Q: A tryptophan sits in a loop of the target, near helices bearing both greasy and charged side chains. The protein is an RNA polymerase sigma factor 70 region 4 type 2 domain-containing protein from Actinomycetota, possibly one domain of it.

Target: MDRAELTESVEFERFLATAEPRLRTALTAAYGPIDGRAAAVDALSWAWENWSRLSEMSNPIGYLFRVGQTSARRQHAKAFPLDVDLRVAADIRPWLDLDLARSLGELSEQQRLVVLLVHAFGWTVRETAEALELAPSTVQTHAERAIARLRQSLEGCDAHDR

Starting nanobody, numbered sequentially: QVKLQESGGGLVQPGGSLRLSCASSVPISSFNNMGWYRQAPGKQRELVAGIIWGRLTKYADSVKGRFTISRDDAKNTVFLQMNSLTTEDTAVYYCNAPVFVNGEYQSYWGQGTQVTVSS

Predicted starting complex, target first:
């Protein structure tokens, strides 16, 4: 392994350390603990094989989400029910209860992914836009509409301090 | 490391009010989620009130209409206003901030403040 290959290997390992948990969490939220984790492995395998190209991208995590999504869809993975698998997969259990999980399940799939990526998992609007192939303004609109729908759905829990 | 510090607990008569404060060592705008748990002797810790993703509020059924969670970014503090207290509200109240960073949750807790409702 020459000096350039050693440098790329160190850069990839550094990228992997931050990207793997982000990607695994996001794809698991989208496709469940089995299919989502398999999709994340496939995306990271692609990233290893294509590191020189990926490292030049402005939004590598968003692109890797799309790679994983393509892999999951080839296996006919379904968006999983939110009330159980999301709690396990996203490790947001400290605050996720049945009411919030049900409210998330009432969103459209795209609104649910947007609100989870942006608000629960801390993805930027730009990263989310790349991942979902949306304009950044559309991501913002989806996030705001998802929040409004969740607030309305939870109204029985917080009716008087608005 | 992030430090949360509660204050405002104490002894109060039934029907009384208290305001709990949770001060943060870092800007609370850094937290999407902040809230209050309580634990009475012999019981499991339960969520009392939470601000979720900076935008949504949730209350335990037993405190709805009586308790109000709020945040003040300028004071770097989260508050719990507790009105119409009953003896069943007697507990240690904990401030909590679960933070999701790099695919991993870290949950920060205060030391707790005792609230005692007694005639």
């Amino acid at each position: 392994m020459d000096r350039a290959e050693l440098t790329e290997s160190v850069e990839f390992e550094r990228f992997l350390a931050t990207a793997e948990p982000r990607l695994r969490t996001a794809l698991t939220a989208a496709y469940g603990p089995i299919d989502g984790r398999a999709a994340a492995v496939d995306a990271l395998s692609w990233a290893w094989e294509n590191w020189s190209r990926l490292s030049e991208m402005s939004n590598p995590i968003g692109y890797l989400f799309r790679v994983g999504q393509t892999s999951a869809r080839r296996q006919h993975a379904k968006a999983f029910p939110l009330d159980v698998d999301l709690r396990v997969a996203a490790d947001i259990r400290p605050w996720l209860d049945l009411d919030l999980a049900r409210s998330l399940g009432e969103l459209s799939e795209q609104q649910r992914l947007v609100v989870l990526l942006v608000h629960a998992f801390g993805w930027t609007v730009r990263e989310t836009a790349e991942a979902l192939e949306l304009a950044p303004s559309t991501v913002q609109t989806h996030a705001e509409r998802a929040i409004a729908r969740l607030r309305q759905s939870l109204e029985g829990c917080d009716a008087h301090d608005r | 490391q992030v430090k949360l510090q509660e204050s405002g607990g104490g002894l109060v008569q039934p029907g009384g009010s208290l305001r709990l404060s949770c001060a943060s060592s870092v800007p609370i705008s850094s937290f999407n989620n902040m809230g209050w748990y309580r634990q009475a002797p012999g019981k499991q810790r339960e969520l009392v009130a939470g601000i979720i993703w900076g935008r949504l509020t949730k209350y335990a059924d037993s405190v709805k209409g009586r308790f109000t969670i709020s945040r003040d970014d300028a004071k770097n503090t989260v508050f719990l206003q507790m009105n119409s207290l009953t003896t069943e509200d007697t507990a240690v109240y904990y401030c909590n901030a679960p933070v999701f960073v790099n695919g991993e949750y870290q949950s920060y807790w205060g030391q707790g403040t005792q609230v005692t409702v007694s005639s």

How is each mutation judged?

A: Every structure and outcome here comes from computation, with nothing measured in an assay. Each step mutates the running best and is compared with it.

Q: Step 1 is L56K+Y59L, in CDR2. The binder's Leu56 rests on the target's Ile147, Leu150 and Arg151, while Tyr59 has no steady partner. What happens?

A: Predicted affinity falls sharply, and no reliable pose emerges. Lysine may be unwelcome on a greasy patch beside an arginine, though Y59L could contribute.

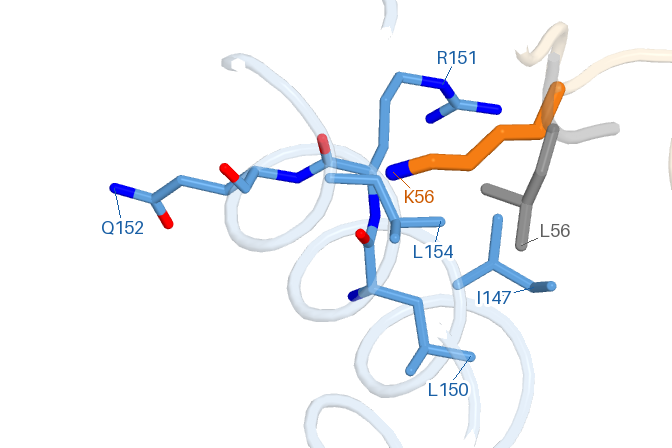
L56K overlaid on the earlier pose near Ile147, Leu150 and Arg151, with the old side chain gray, the new orange and target residues blue. These views use one predicted model apiece and draw its polar contacts as dashes; the description keeps to bonds found in a majority of the models.

Q: What about L56M+F100W+Y105R? In CDR3, Phe100 touches the target's Thr25 and Phe121, and Tyr105 its Asp91 and Ile92.

A: Predicted affinity falls. Met56 adds the target's Leu154, Trp100 adds Ala29, and Arg105 pairs with Asp97. But the pose shifts and the binder's Lys58 loses its own salt bridge to Asp97, so the gains may be offset.

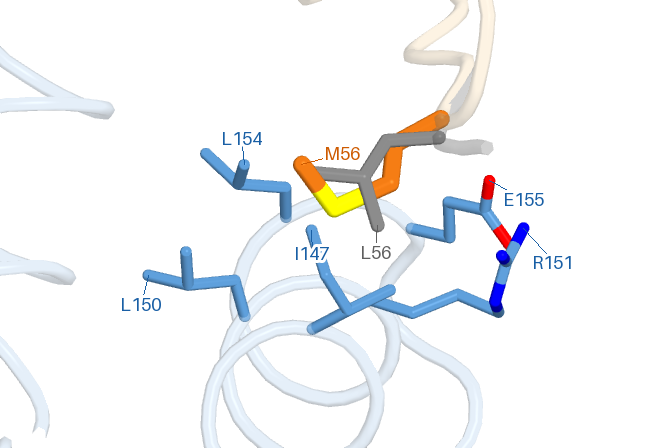
L56M beside the target's Ile147, Leu150, Arg151 and Leu154.

Q: Step 3 is W53Y+Y59H. The binder's Trp53 nestles among the target's Val115, Leu116, His119, Ala120 and Leu150.

A: There is a fall in predicted affinity. Tyr53 trades Leu116 for Ile147, His59 finds no partner, and the binder's Arg55 loses its salt bridge to Glu144. A smaller, more polar ring may suit this hydrophobic pocket less well.

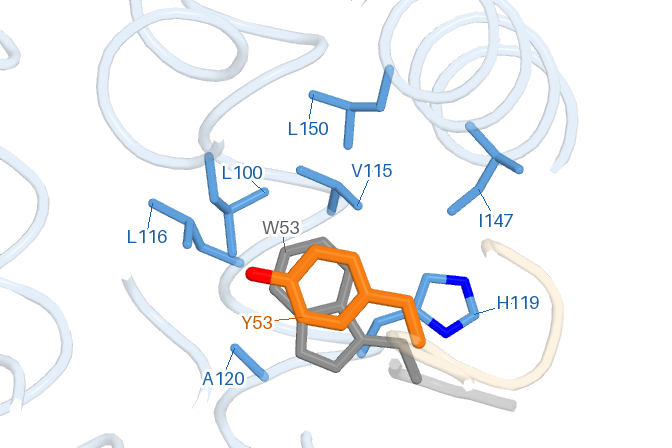
W53Y among the target's Val115, Leu116, His119, Ala120 and Ile147.

Q: And K58L+Y59F? The binder's Lys58 forms salt bridges with the target's Asp97 and Asp99.

A: Predicted affinity falls, and the nanobody docks differently. Leu58 now lies against the target's Ile147 and Arg151, which Phe59 grazes. Leucine offers the aspartates no polar partner, which probably removes an anchor.

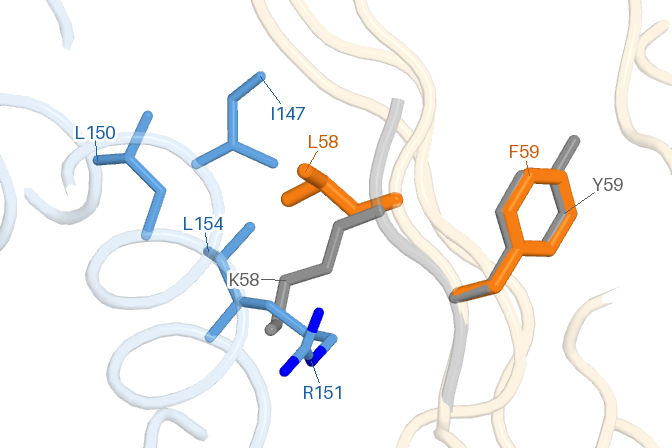
K58L+Y59F near the target's Ile147 and Arg151, with the old binder overlaid on the new pose.

Q: Step 5 is R55Y+Y105N. The binder's Arg55 pairs with the target's Glu144, touches Ile147 and makes a backbone hydrogen bond to Arg151, despite their like charges. Tyr105 lies on Asp91 and Ile92.

A: Predicted affinity falls steeply. With no trustworthy pose, the contacts cannot show which mutation is responsible.

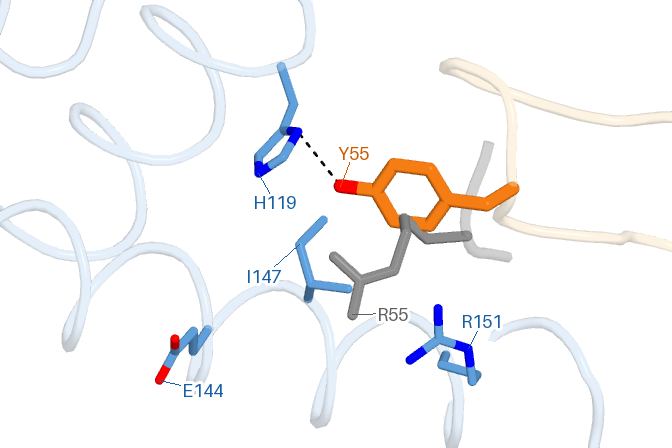
R55Y near the target's His119, Glu144, Ile147 and Arg151.

Q: How does G50N+T57P fare? The binder's Gly50 just brushes the target's Trp95, and Thr57 has no steady contact.

A: The fall in predicted affinity is large, again without a dependable pose. Proline restricts the backbone and asparagine needs more room than glycine, so either might distort CDR2.

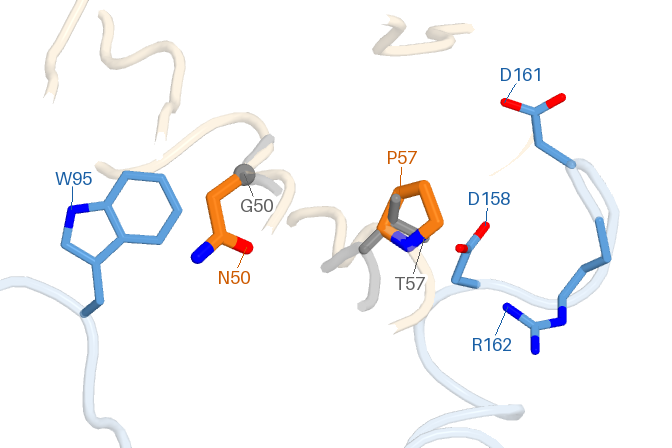
G50N+T57P overlaid on the earlier pose near the target's Trp95, Asp158 and Asp161.

Q: Step 7 is N32L+W53F+Y105L. The binder's Asn32 grazes the target's His119, Trp53 occupies its pocket, and Tyr105 meets Asp91 and Ile92.

A: Predicted affinity falls. In a shifted pose, Leu32 touches the target's Ala120, Leu105 touches Ala89, and Phe53 reaches Leu100, Leu104 and Ile147. The binder's Arg55 loses its backbone bond to Arg151, which may outweigh the new packing.

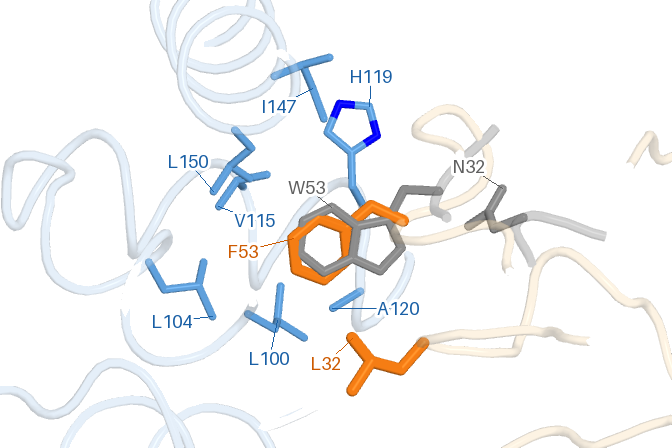
N32L+W53F near the target's Leu100, Leu104, His119 and Ala120.

Q: What of F31L+T57L? Neither Phe31 nor Thr57 of the binder touches the target steadily.

A: Predicted affinity rises, making this the running best. Leu57 packs against the target's Glu155 and hydrogen-bonds to it through the backbone, while Tyr105 gains a hydrogen bond to the backbone of Ala120. Leu31 makes no steady contact, so Leu57 is the likelier cause, though it is not isolated.

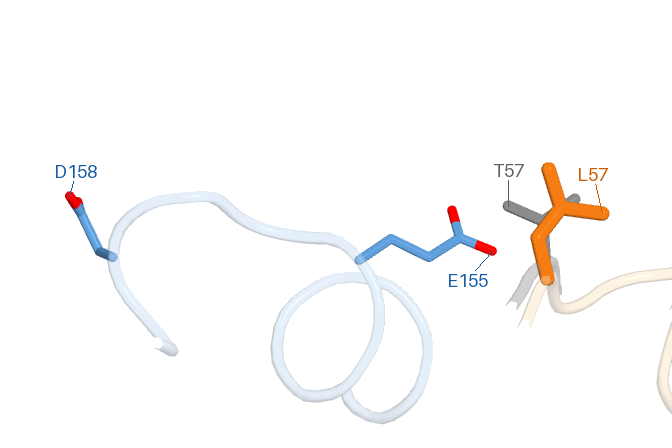
T57L beside the target's Glu155 and Asp158.

Q: Step 9 is N33Y+N96I. The binder's Asn33 sits against the target's Pro94 and Trp95, and Asn96 skims Trp95.

A: Predicted affinity falls. Tyr33 contacts the target's Trp95 and Leu96, Ile96 holds nothing, and the pose shifts, costing Tyr105 its bond to Ala120. The larger ring may push the binder out of register.

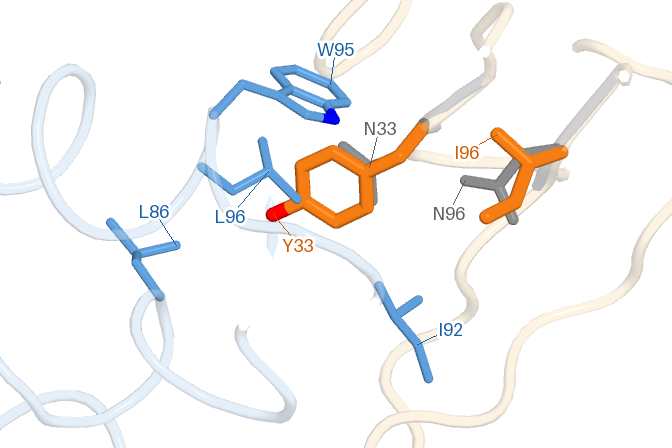
N33Y+N96I near the target's Trp95 and Leu96, with the old binder overlaid on the new pose.

Q: And N33D+F100L+N102D? Asn33 meets the same loop, Phe100 the target's Thr25 and Phe121, and Asn102 only grazes Pro21.

A: Predicted affinity holds about level, and the mutations are not kept. As the pose shifts, the binder's Asp33 and Glu104 pair with the target's Arg93 and Arg24. Leu100 gives up Thr25, and Asp102 remains peripheral. New salt bridges perhaps balance lost packing.

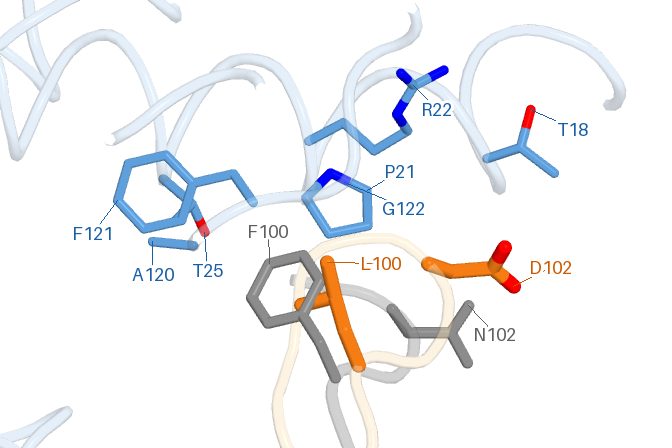
F100L+N102D near the target's Pro21, Arg22, Thr25 and Phe121.

Q: Step 11 is R55L+K58N+P98L. The binder's Arg55 bridges to the target's Glu144 while close to Arg151, Lys58 bridges to Asp97 and Asp99, and Pro98 touches Pro94 and Trp95.

A: Predicted affinity rises, and all three join the running best. Leu55 packs against the target's His119 and Ile147, keeping the backbone bond to Arg151. Asn58 hydrogen-bonds to both aspartates, and Leu98 retains proline's partners. The pose shifts, bringing Trp53 onto the target's Trp95 and Leu100, and Leu56 onto Leu154. Relieved repulsion from Arg151 and snugger packing are plausible reasons, but the credit cannot be divided.

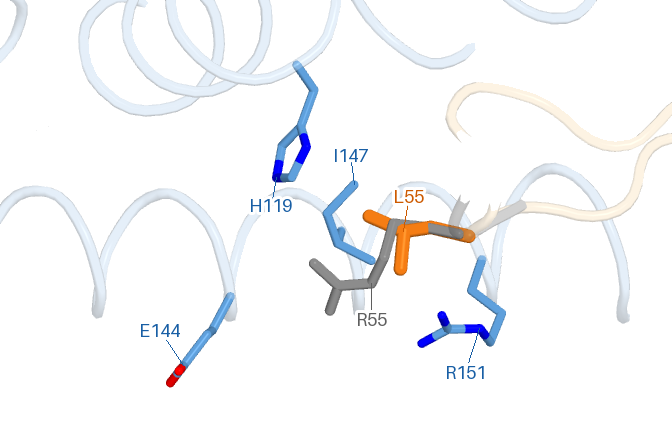
R55L beside the target's His119, Glu144, Ile147 and Arg151.

Q: What about L55E+L56Y+F100Y? The binder's two leucines cover the target's His119, Ile147, Leu150, Arg151 and Leu154, and Phe100 meets Thr25 and Phe121.

A: Predicted affinity falls heavily, leaving no credible pose. Each mutation brings a polar group to a packing surface, which may be the cost.

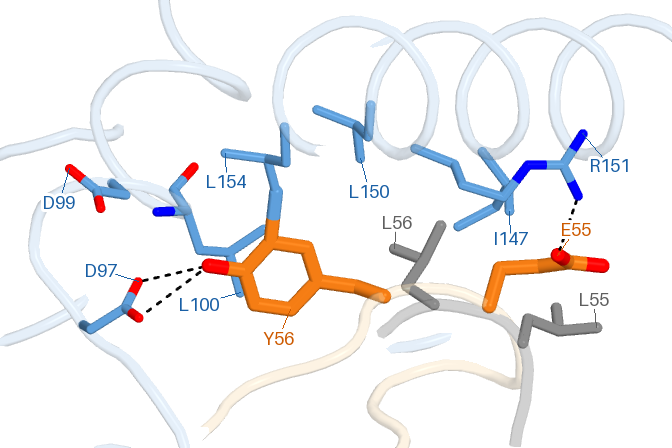
L55E+L56Y near the target's Ile147, Leu150, Arg151 and Leu154.

Q: Step 13 is L55E+F100D+Y105E. Leu55 and Phe100 sit as before. The binder's Tyr105 now contacts the target's Pro94, Trp95, Ala120 and Phe121, with its hydrogen bond to Ala120.

A: A steep fall in predicted affinity follows. Glu55 pairs with the target's Arg151 and Glu105 with Arg93, but Asp100 hardly touches anything, and the binder's Gly103 loses its backbone bond to Thr25. Salt bridges apparently cannot replace the aromatic packing.

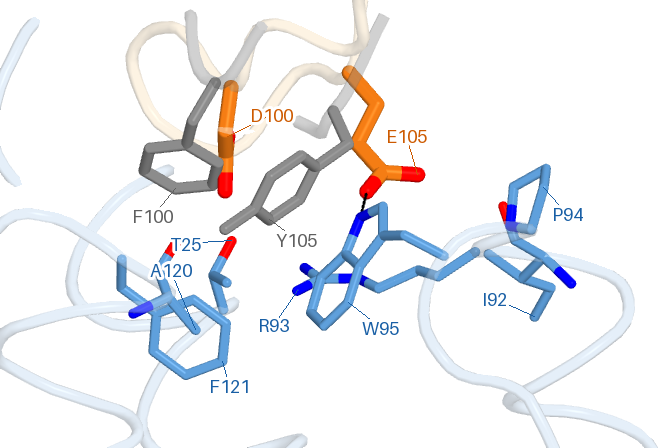
F100D+Y105E near the target's Arg93, Trp95, Ala120 and Phe121.

Q: And W53F+F100Y? The binder's Trp53 spans the target's Trp95, Leu100, Val115, His119, Ala120 and Ile147, while Phe100 still meets Thr25 and Phe121.

A: Predicted affinity falls a long way, even though both stay aromatic. The pose shifts, Phe53 keeps only Val115, His119 and Ala120, Tyr100 loses Thr25, and Tyr105 stops packing on Ala120. Tryptophan's broad ring may brace the pocket best, although the added hydroxyl at 100 could also matter.

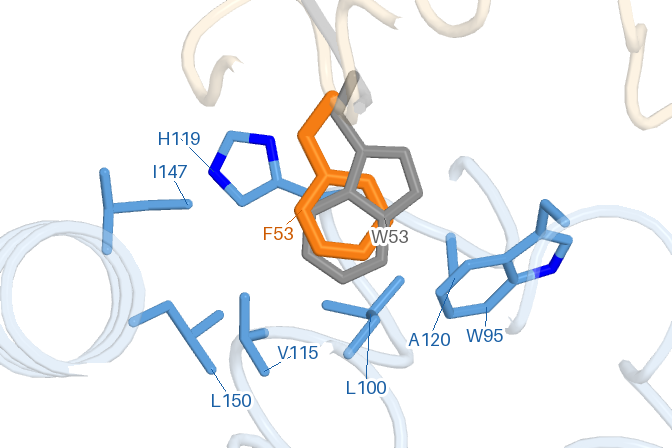
W53F among the target's Trp95, Leu100, Val115, His119 and Ala120.

Q: Step 15 is L55R+L57R. The binder's Leu55 lies on the target's His119 and Ile147, and Leu57 on Glu155.

A: Predicted affinity falls. Arg55 recovers the salt bridge to Glu144, but loses His119 and again puts positive charge near Arg151. Arg57 keeps only the backbone bond to Glu155. Leucine's packing seems worth more here than charge.

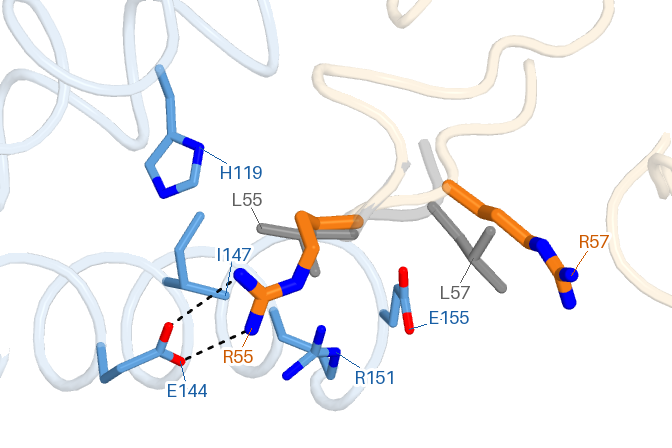
L55R+L57R near the target's His119, Glu144, Arg151 and Glu155.

Q: What if those same leucines become smaller, with L55V+L57T?

A: Here too predicted affinity falls. Val55 touches the target's Ile147 but not His119, and Thr57 exchanges packing on Glu155 for another hydrogen bond. Leu56 also loses Leu154, and Tyr105 its packing on Ala120. The shorter side chains probably leave the interface looser.

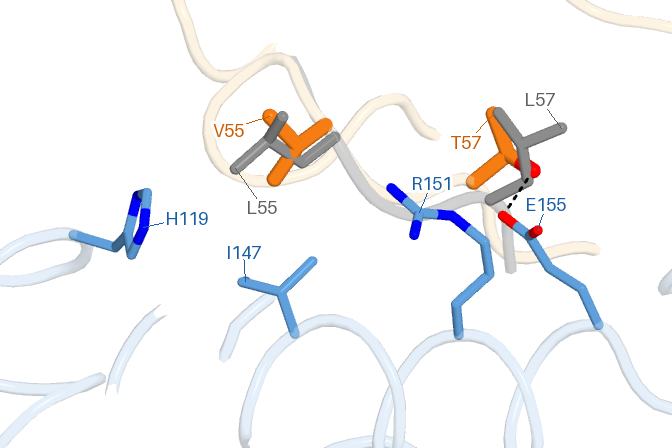
L55V+L57T near the target's His119, Ile147 and Glu155.

Q: Step 17 is L57E+F100L+G103K. The binder's Leu57 holds the target's Glu155, Phe100 meets Thr25 and Phe121, and Gly103 bonds to Thr25 through its backbone.

A: Predicted affinity falls sharply. In a shifted pose, Glu57 merely brushes the target's Leu154, Leu100 keeps only Phe121, and Lys103 lies against Arg22. Repulsion from Glu155 and the loss of Thr25 may both contribute. F100L also appears in the neutral step 10, so it need not be the main cause.

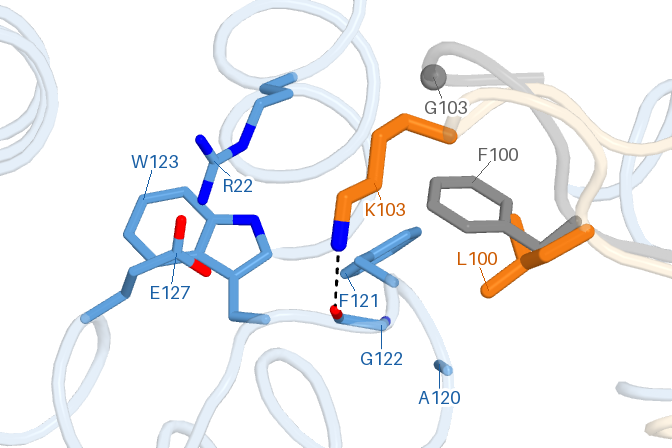
F100L+G103K near the target's Arg22 and Phe121, with the old binder overlaid on the new pose.

Q: How about L55I+L57R+G103T? The binder's Leu55 touches the target's His119 and Ile147, Leu57 holds Glu155, and Gly103 bonds to Thr25.

A: The result is a fall in predicted affinity. Ile55 misses His119, Arg57 loses Glu155, and Thr103 trades the Thr25 bond for contact with Pro21 and Arg22. Isoleucine is as greasy as leucine, so shape may matter at 55, though the other losses could explain the fall.

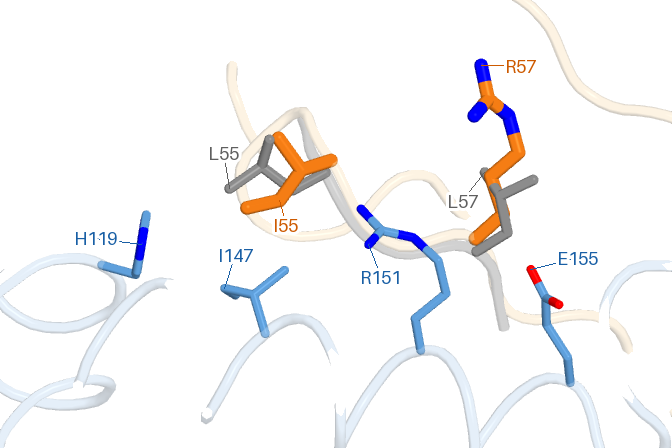
L55I+L57R near the target's His119, Ile147, Arg151 and Glu155.

Q: Which design comes out best overall?

A: The one from step 11, carrying F31L+R55L+T57L+K58N+P98L. Its modelled interface is confident, and its predicted affinity is far above that of the start.

Final nanobody: QVKLQESGGGLVQPGGSLRLSCASSVPISSLNNMGWYRQAPGKQRELVAGIIWGLLLNYADSVKGRFTISRDDAKNTVFLQMNSLTTEDTAVYYCNALVFVNGEYQSYWGQGTQVTVSS

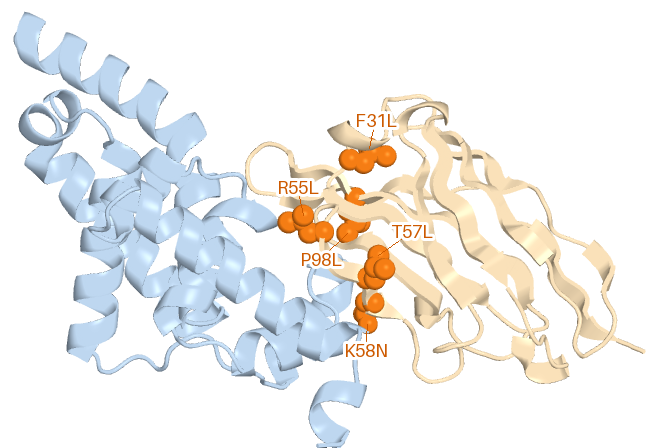
The final complex, with the target pale blue, the binder pale orange and side chains that differ from the start as orange spheres.

Q: What does this target want from a binder?

A: The predictions favor a hydrophobic CDR2, with Trp53 in the pocket around the target's Val115, His119 and Ala120. Beside it they favor Leu55 on His119 and Ile147, Leu56 on Ile147, Leu150 and Leu154, and Leu57 on Glu155, secured by backbone bonds to Arg151 and Glu155. Binder position 58 appears to need a hydrogen-bond donor, such as asparagine, for Asp97 and Asp99.

In CDR3, they favor Leu98 and Tyr105 against the target's Pro94 and Trp95, Tyr105 also bonding to Ala120, Phe100 on Thr25 and Phe121, and glycine at 103 next to Thr25.

They disfavor smaller rings at 53, charges at 55 through 57, proline at 57, and acids replacing the CDR3 aromatics. Because the mutations come in groups, these preferences are inferences, but exchanging close packing for salt bridges never raises predicted affinity here.